# Substitutions in an antibody Fv directed at a biotin carboxyl carrier protein

The target was the biotin carboxyl carrier protein subunit of a bacterial acetyl-CoA carboxylase.

Target sequence: MSEIRAPITGNVWKVLVGEGDAIEVDQMVAILESMKLEIPVESEHAGTVKKVLVRPDDVVTEGDVMVELG

Starting Fv, numbered sequentially along each chain: VH: QVQLKQSGPGLVQPSQSLSITCTVSGFSLTDVLIHWVRQSPGKGLEWLGVIWSNGLKYYNTPFTSRLSINKDNSKSQVFFKMNSLQSNDTAIYYCARSLSWLPDYFDYWGQGTLVTVSA VL: DILLTQSPVILSVSPGERVSFSCRASQSVSNRLHWYQQRTNGSPRLLIKYATTLADGIPSRFSGSGSGTDFTLSINSVESEDIADYYCQQAYGAADTFGAGTKLELK

Here is the predicted structure of the unmutated complex.
């Protein structure tokens, strides 16, 4: 089981994937906002989305799991 | 004054490509997102995709295989290209902006480009 | 995609009357719902952002309410310049979506 984690602390602006979606390496899965900057969250893994653990407006801390892949 | 001005031909033959240029003034493309939205009688308003202030792009799923959005910040121009048009792509196409820290809503819109795909 | 259902399709009113426009989302969009006006031959114009906040330059007779799945745009005293189509738009999901619109007419 692979995980996609927050690269930085920030607010979740967009979640671009849902359960069952196929994900490729380097695919953007979310956008965070930190200090008015747009921060892409990209997957280091290919896989199928098992769970999405974040919603728009959530605050995440660097390293938090955002997406689980199956 | 904030303005988005659209260019491009309105008549396109089937299976050809559509190209529209959105030229902006009154702000920098490095401070905004530029979205593309079309409006047709059959499907109403449809969000097509976006180019972010930093150049990242996101396309609505049905259009990922045939849509390309690019920009030239120094020329204040955003380029919309859609391939393989069919008759159901007949619509008014808009560019619209949002501020990069307020990406949810579109505060200024272009005048629209009517695109008709002939038989 | 998140479906936005607007009702009614057409509102017919006399000047000075209060009107309300409904937008219902197929799932919660929090407060990420925005309203636009489109006059004949015009581009959409932002009216309400984040469900309740008037956009710059919009007359105070316009107001918005709701959160989650049920949203309302209101005009407390309709003027002839308000004749237009009205659309809701959500920005909670990955792709933005719009309702099909409500047409405001004068009787």
């Amino acid at each position: 089981m692979s995980e996609i984690r927050a690269p930085i602390t920030g607010n979740v602006w967009k979640v671009l994937v849902g359960e069952g979606d196929a994900i490729e390496v380097d695919q953007m899965v979310a956008i965070l906002e930190s200090m008015k900057l747009e921060i892409p969250v990209e997957s280091e893994h290919a896989g199928t989305v098992k769970k999405v653990l974040v919603r728009p407006d959530d605050v995440v801390t660097e390293g938090d799991v955002m997406v689980e892949l199956g | 004054q904030v303005q988005l001005k659209q260019s491009g031909p309105g008549l396109v033959q089937p299976s050809q490509s559509l190209s529209i240029t959105c030229t902006v003034s009154g702000f920098s493309l490095t401070d905004v997102l530029i979205h593309w939205v079309r409006q047709s009688p059959g499907k109403g308003l449809e969000w097509l995709g976006v180019i972010w202030s930093n150049g990242l792009k996101y396309y609505n799923t049905p259009f990922t295989s045939r849509l390309s959005i690019n920009k030239d910040n120094s020329k204040s121009q955003v380029f919309f290209k859609m391939n393989s048009l069919q008759s159901n792509d007949t619509a008014i196409y808009y560019c619209a902006r949002s501020l990069s820290w307020l990406p949810d809503y579109f505060d200024y819109w272009g005048q629209g480009t009517l695109v008709t795909v002939s038989a | 995609d998140i479906l936005l259902t607007q009702s009614p399709v057409i509102l017919s009113v006399s000047p000075g009357e209060r009107v309300s426009f409904s937008c219902r989302a197929s799932q919660s969009v929090s407060n990420r719902l925005h309203w636009y006006q489109q006059r004949t031959n015009g581009s959409p114009r932002l009216l309400i952002k984040y469900a309740t906040t008037l956009a710059d330059g919009i007359p105070s007779r316009f107001s918005g309410s709701g959160s989650g799945t049920d949203f309302t745009l209101s005009i407390n005293s309709v003027e002839s310049e308000d004749i237009a189509d009205y659309y809701c738009q959500q920005a909670y999901g990955a792709a933005d979506t719009f309702g099909a619109g409500t047409k405001l007419e004068l009787k």

All structures and effects on binding were computed rather than measured, and reflect a model's assessment of each predicted interface.

## Round 1

VH N54I+S100G with VL R32G underperformed the starting baseline by a wide margin in silico, leaving no reliable pose. VL R32 had rested against target W13, hydrogen-bonded to its backbone and formed a salt bridge with target D57, whereas both VH residues had only grazed target E38. Removal of the arginine was a plausible cause, though it was not tested alone.

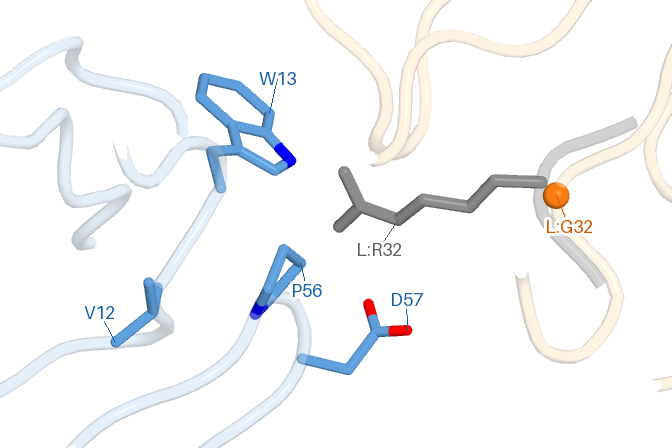
VL R32G near target V12, W13, P56 and D57, overlaid on the baseline pose, with the old side chain gray, the new residue orange and the target blue. Throughout, dashed lines are the polar contacts of just the one model drawn; a bond that most other predictions lack is treated as absent in the text.

## Round 2

VH L56I+S100T with VL S30F was predicted to be very harmful. VH L56 had lain against target M28 and P40, while VH S100 and VL S30 had sat at the fringes of target E38 and D57, respectively. The variant could not be placed with confidence, and these modest contacts did not explain why.

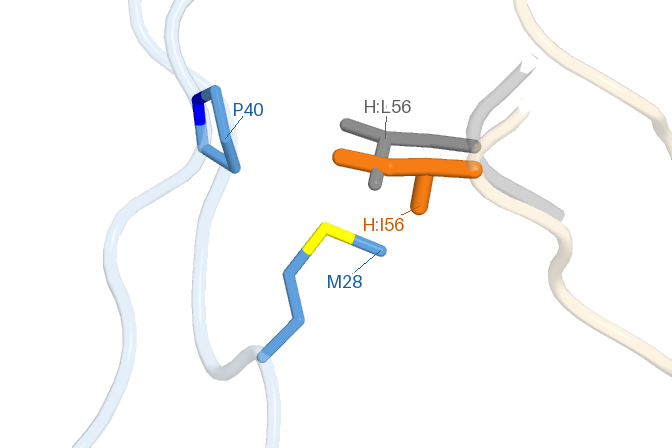
VH L56I beside target M28 and P40.

## Round 3

VL Y92W+G93K+A94R strongly underperformed in silico. In CDR-L3, VL Y92 had contacted target P56, the VL G93 backbone had hydrogen-bonded to target K14, and VL A94 had touched target L16. No dependable pose emerged, perhaps because the substitutions crowded the loop and brought positive charge near the target lysine.

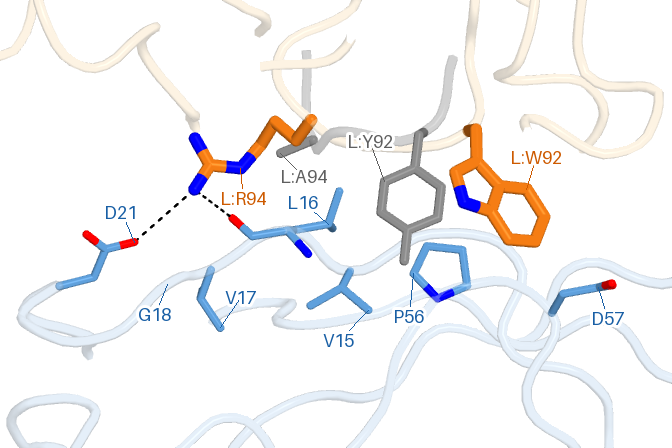
VL Y92W+A94R near target L16, V17, D21, P56 and D57.

## Round 4

The prediction for VH W101E with VL G93Y+D96Y was severely harmful, with no credible complex. VH W101 had leaned on target K36, and target K14 had been held by the VL G93 backbone and a salt bridge from VL D96. Two tyrosines would add bulk there while removing the complementary charge, which may have contributed.

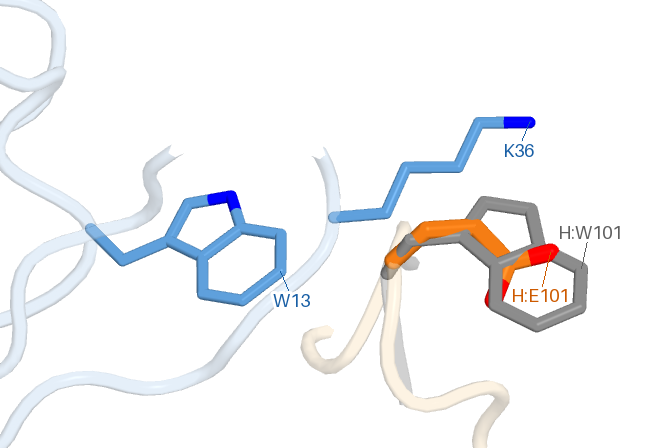
VH W101E near target W13 and K36, overlaid on the baseline pose.

## Round 5

VH S53R+L56W+L102I outperformed the baseline in silico and replaced it. In CDR-H2, VH R53 turned a hydrogen bond with target E38 into a salt bridge, and VH W56 presented a broader surface to target M28 and P40. VH I102 brushed target W13, where leucine had made no lasting contact. Target K14 gained a salt bridge from VH D104 but lost its hydrogen bond to the VL A91 backbone. Charge pairing and hydrophobic coverage could both have helped.

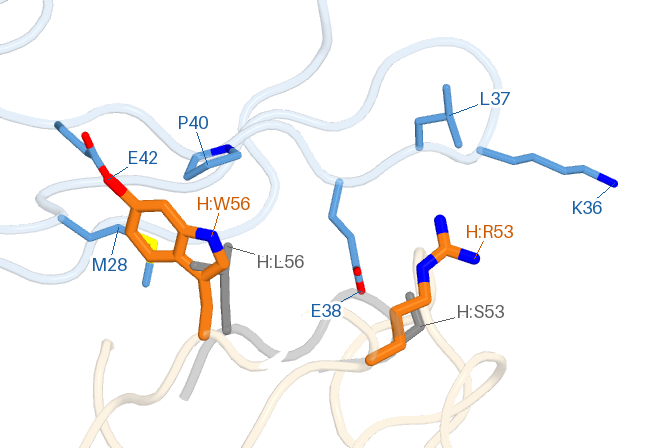
VH S53R+L56W near target M28, K36, E38 and P40.

## Round 6

VL S30I+A91P+Y92H greatly underperformed the new baseline in silico. VL S30 and VL A91 had lightly touched target D57 and K14, respectively, and VL Y92 had covered target P56. Proline may have distorted CDR-L3, but the pose was too uncertain to show this.

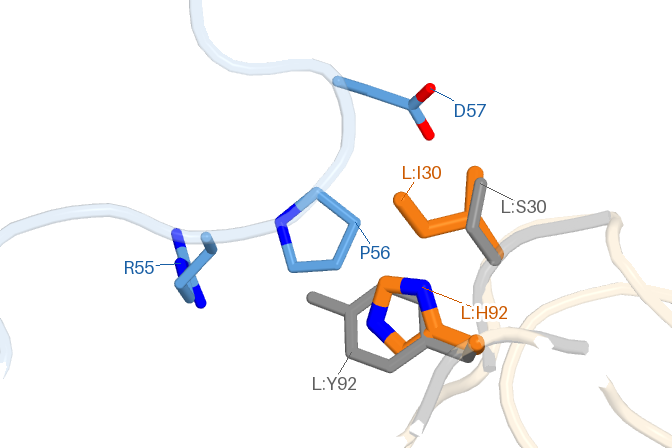
VL S30I+Y92H near target R55, P56 and D57, overlaid on the baseline pose.

## Round 7

VH Y58V with VL G93V+A94I was predicted to be highly harmful, and no trustworthy pose was found. VH Y58 had contacted target L16 and hydrogen-bonded to its backbone, a bond that a valine side chain cannot make. The branched VL replacements may also have fitted poorly where glycine and alanine had approached target K14 and L16.

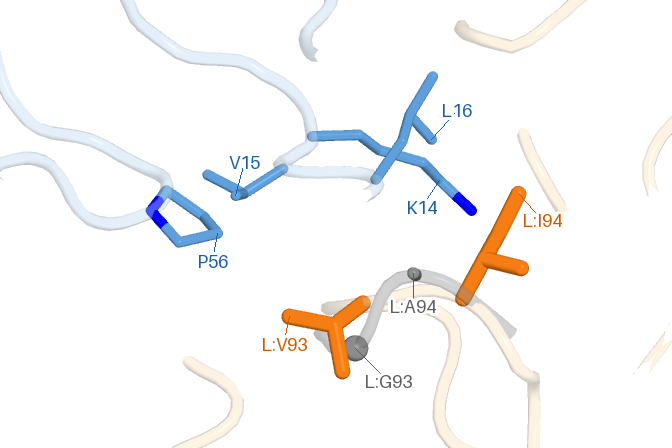
VL G93V+A94I near target K14, V15, L16 and P56.

## Round 8

VH L33R+S100F with VL D96N underperformed in silico. Both VH positions had only skimmed target E38. VH R33 now formed a salt bridge with it and touched target W13, while VH F100 lay against target K36 and E38. However, VH R53 lost its bridge to target E38, and VL N96 offered target K14 only a neutral hydrogen bond. The added contacts apparently did not compensate for two lost charge pairs.

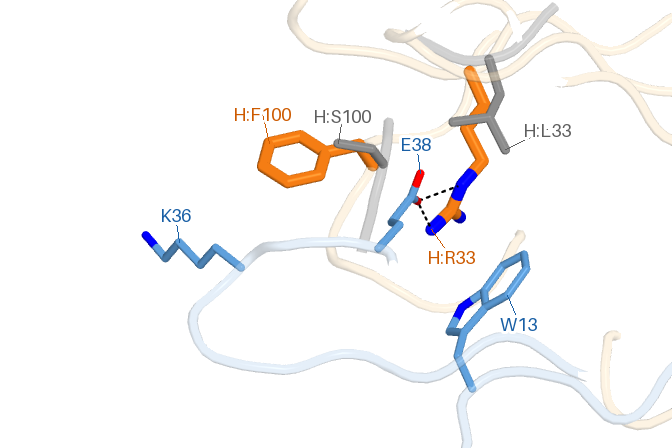
VH L33R+S100F near target W13, K36 and E38.

## Round 9

On its own, VL A94V was predicted to be harmful. Valine kept the contact with target L16 and reached target V17. Contacts also appeared between VH W101 and target E38, VL Y50 and target W13, and the VL A91 backbone and target K14. Against this, VH W56 left target P40 and VH D104 lost its salt bridge with target K14, suggesting that even a little extra bulk disturbed the wider fit.

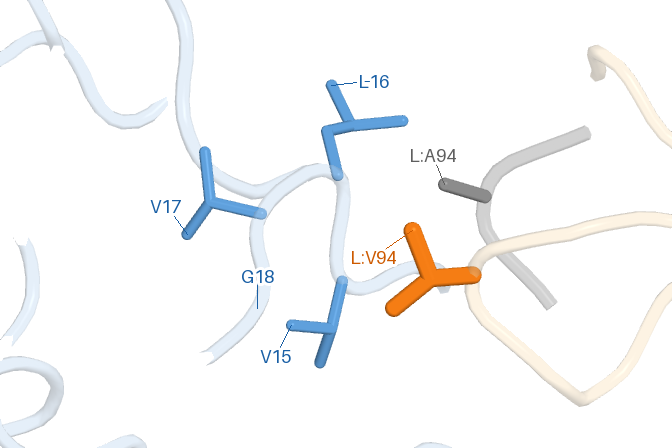
VL A94V beside target V15, L16, V17 and G18.

## Round 10

VH R53N with VL A91V+D96S underperformed the baseline in silico. The salt bridges to target E38 and K14 disappeared, and neither VH N53 nor VL S96 found a steady partner. The pose shifted, giving up VH packing against target I31, K36 and P40. Gains, including a backbone hydrogen bond from VL V91 to target K14, seemed insufficient to offset these losses.

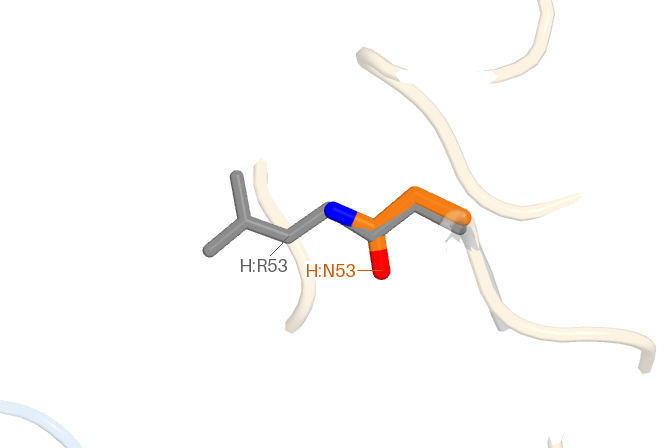
VH R53N, with the baseline overlaid on the new pose and no target residue near enough to draw.

## Round 11

VH S98T+S100G+P103D outperformed by a large margin in silico and became the baseline. The substituted CDR-H3 residues explained little directly: VH 98 still lacked a stable contact, VH 100 still grazed target E38, and VH D103 gave up the proline's packing against target W13.

The pose moved, however. VH W101 left target K36 and gained a backbone hydrogen bond to target W13, VH W52 moved from target I31 to P40, and VH W56 exchanged target P40 for L16. Adding glycine and removing proline may have let the loop settle differently against the target's strands, although no single substitution could be credited.

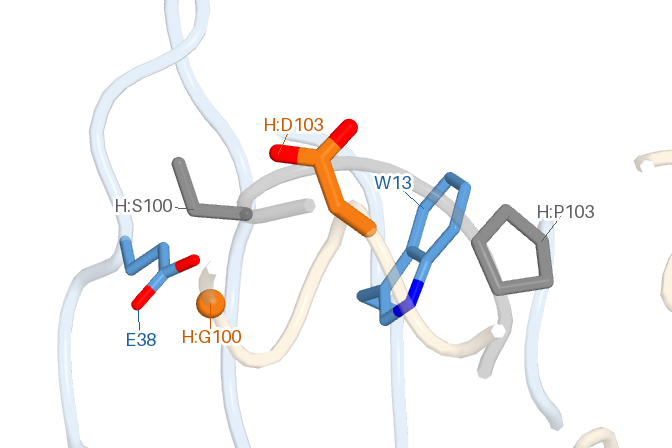
VH S100G+P103D near target W13 and E38.

## Round 12

VH W52Y with VL S30H+R32N was predicted to be very harmful and gave no reliable complex. VH W52 had covered target M28 and P40, VL S30 had hydrogen-bonded to target D57, and VL R32 had engaged target W13 and D57. As in round 1, loss of the arginine was a reasonable suspect, since asparagine lacks its reach and charge.

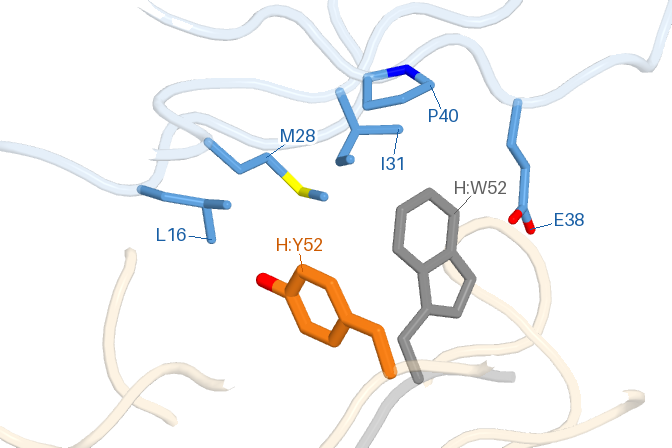
VH W52Y near target L16, M28, I31, E38 and P40.

## Round 13

VH W52L with VL Y92N+G93N underperformed heavily in silico. The substitutions removed the VH tryptophan beside target M28 and P40, the VL tyrosine that contacted target P56 and bonded to its backbone, and the VL glycine next to target K14. The pose was unresolved, but the result was consistent with earlier signs that CDR-L3 tolerated little change.

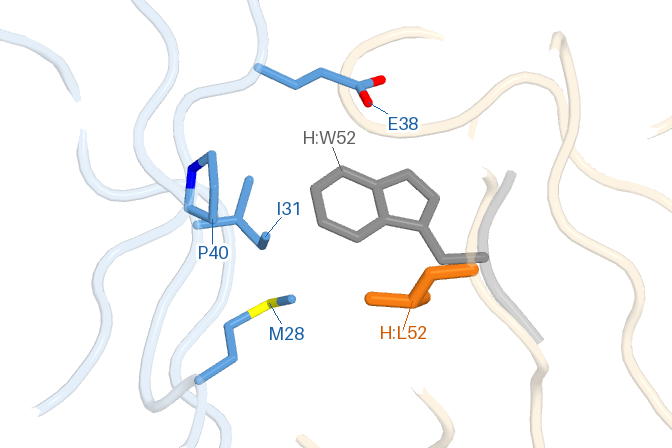
VH W52L near target M28, I31, E38 and P40, overlaid on the baseline pose.

## Round 14

A strongly harmful effect was predicted for VH W101F with VL S30Y+Y92K. VH F101 preserved the backbone hydrogen bonds to target W13 and E38, while trading packing against target K14 for M28. The VL replacements lost hydrogen bonds to target D57 and the P56 backbone. VL R32 also lost its salt bridge with target D57 and came close to target K14, so charge repulsion may have added to the cost.

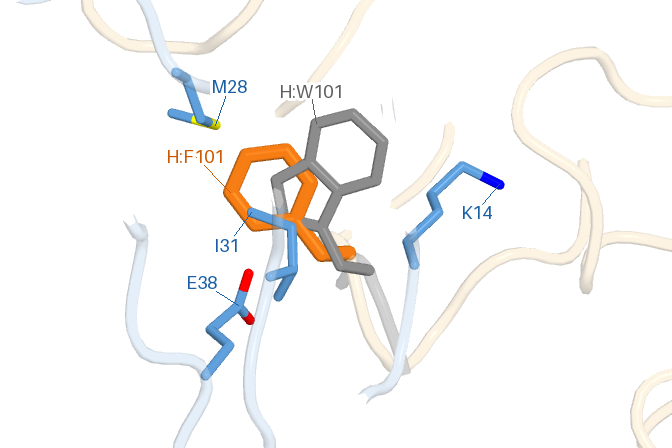
VH W101F near target K14, M28, I31 and E38.

## Round 15

The single substitution VH W52D was predicted to be helpful and was carried forward. Aspartate only brushed target M28, where tryptophan had covered target M28 and P40. VH W56 moved from target L16 and M28 onto the target loop residues E24, D26 and Q27, while VL S30 lost its hydrogen bond to target D57. The benefit was probably indirect, with the smaller residue allowing VH W56 to reposition.

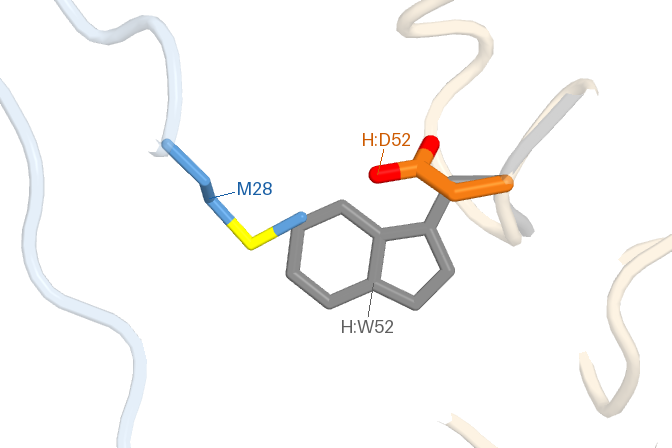
VH W52D near target M28, with the baseline overlaid on the new pose.

## Round 16

VH R53G+Y58K with VL Y50N underperformed in silico. VH G53 lost the salt bridge with target E38, and VL N50 lost the packing against target W13. VH K58 bonded to the target L16 backbone, whereas tyrosine had rested on that residue and bonded to the target M28 backbone. VH W56 also withdrew from target E24, D26 and Q27 to M28. Any of these losses could have contributed.

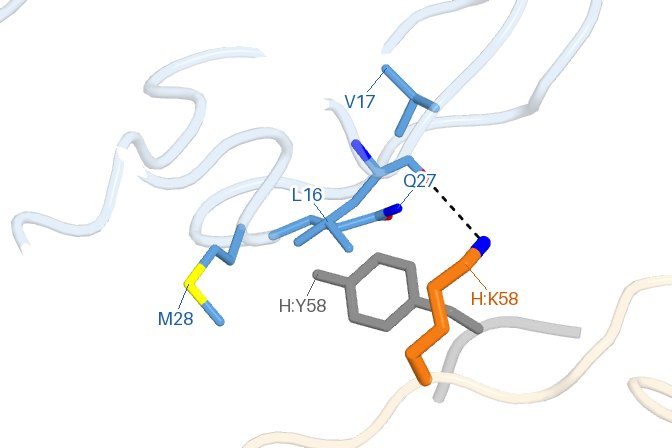
VH Y58K near target L16, V17, Q27 and M28.

## The best design and what the predictions favored

The round 15 design was the best overall and far outperformed the start in silico. It carried VH W52D+S53R+L56W+S98T+S100G+L102I+P103D, with VL unchanged.

Final Fv: VH: QVQLKQSGPGLVQPSQSLSITCTVSGFSLTDVLIHWVRQSPGKGLEWLGVIDRNGWKYYNTPFTSRLSINKDNSKSQVFFKMNSLQSNDTAIYYCARTLGWIDDYFDYWGQGTLVTVSA VL: DILLTQSPVILSVSPGERVSFSCRASQSVSNRLHWYQQRTNGSPRLLIKYATTLADGIPSRFSGSGSGTDFTLSINSVESEDIADYYCQQAYGAADTFGAGTKLELK

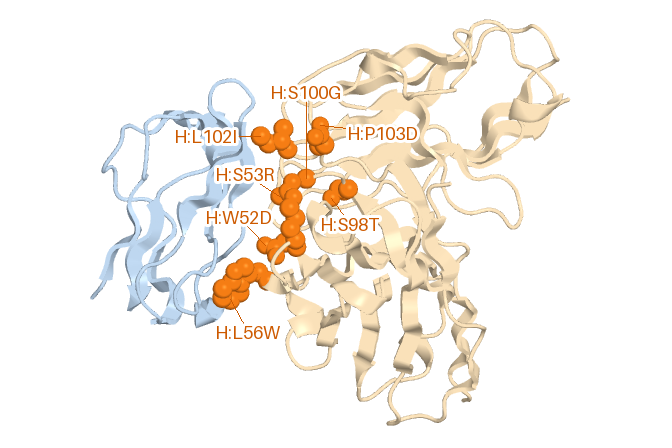
The final complex, with the target pale blue, the binder pale orange and side chains that differ from the start as orange spheres.

The predictions favored complementary charges at three sites: VH R53 opposite target E38, VL D96 opposite target K14, and VL R32 opposite target D57. Every variant that replaced one of these underperformed, although each also carried other substitutions.

They also favored aromatic and aliphatic coverage of the target's strands. VH W101 contacted target K14, L16, M28, I31 and E38 and made backbone hydrogen bonds to target W13 and E38, while VH I102, VL R32 and VL Y50 lay against target W13. Further aromatic residues met the target's loops: VH W56 at target E24, D26 and Q27, VH Y58 at target L16 and M28, and VL Y92 at target P56 and D57.

Small residues were preferred at VL A91 and VL G93, whose backbones held target K14, and at VL A94, where even valine was predicted to be harmful. Aspartate outperformed tryptophan at VH 52, and the favored CDR-H3 combined VH T98, G100 and D103, all of which probably helped by positioning their neighbors. The predictions therefore argued against enlarging the small CDR-L3 residues, neutralizing the charge pairs, or adding local contacts at the expense of the surrounding fit.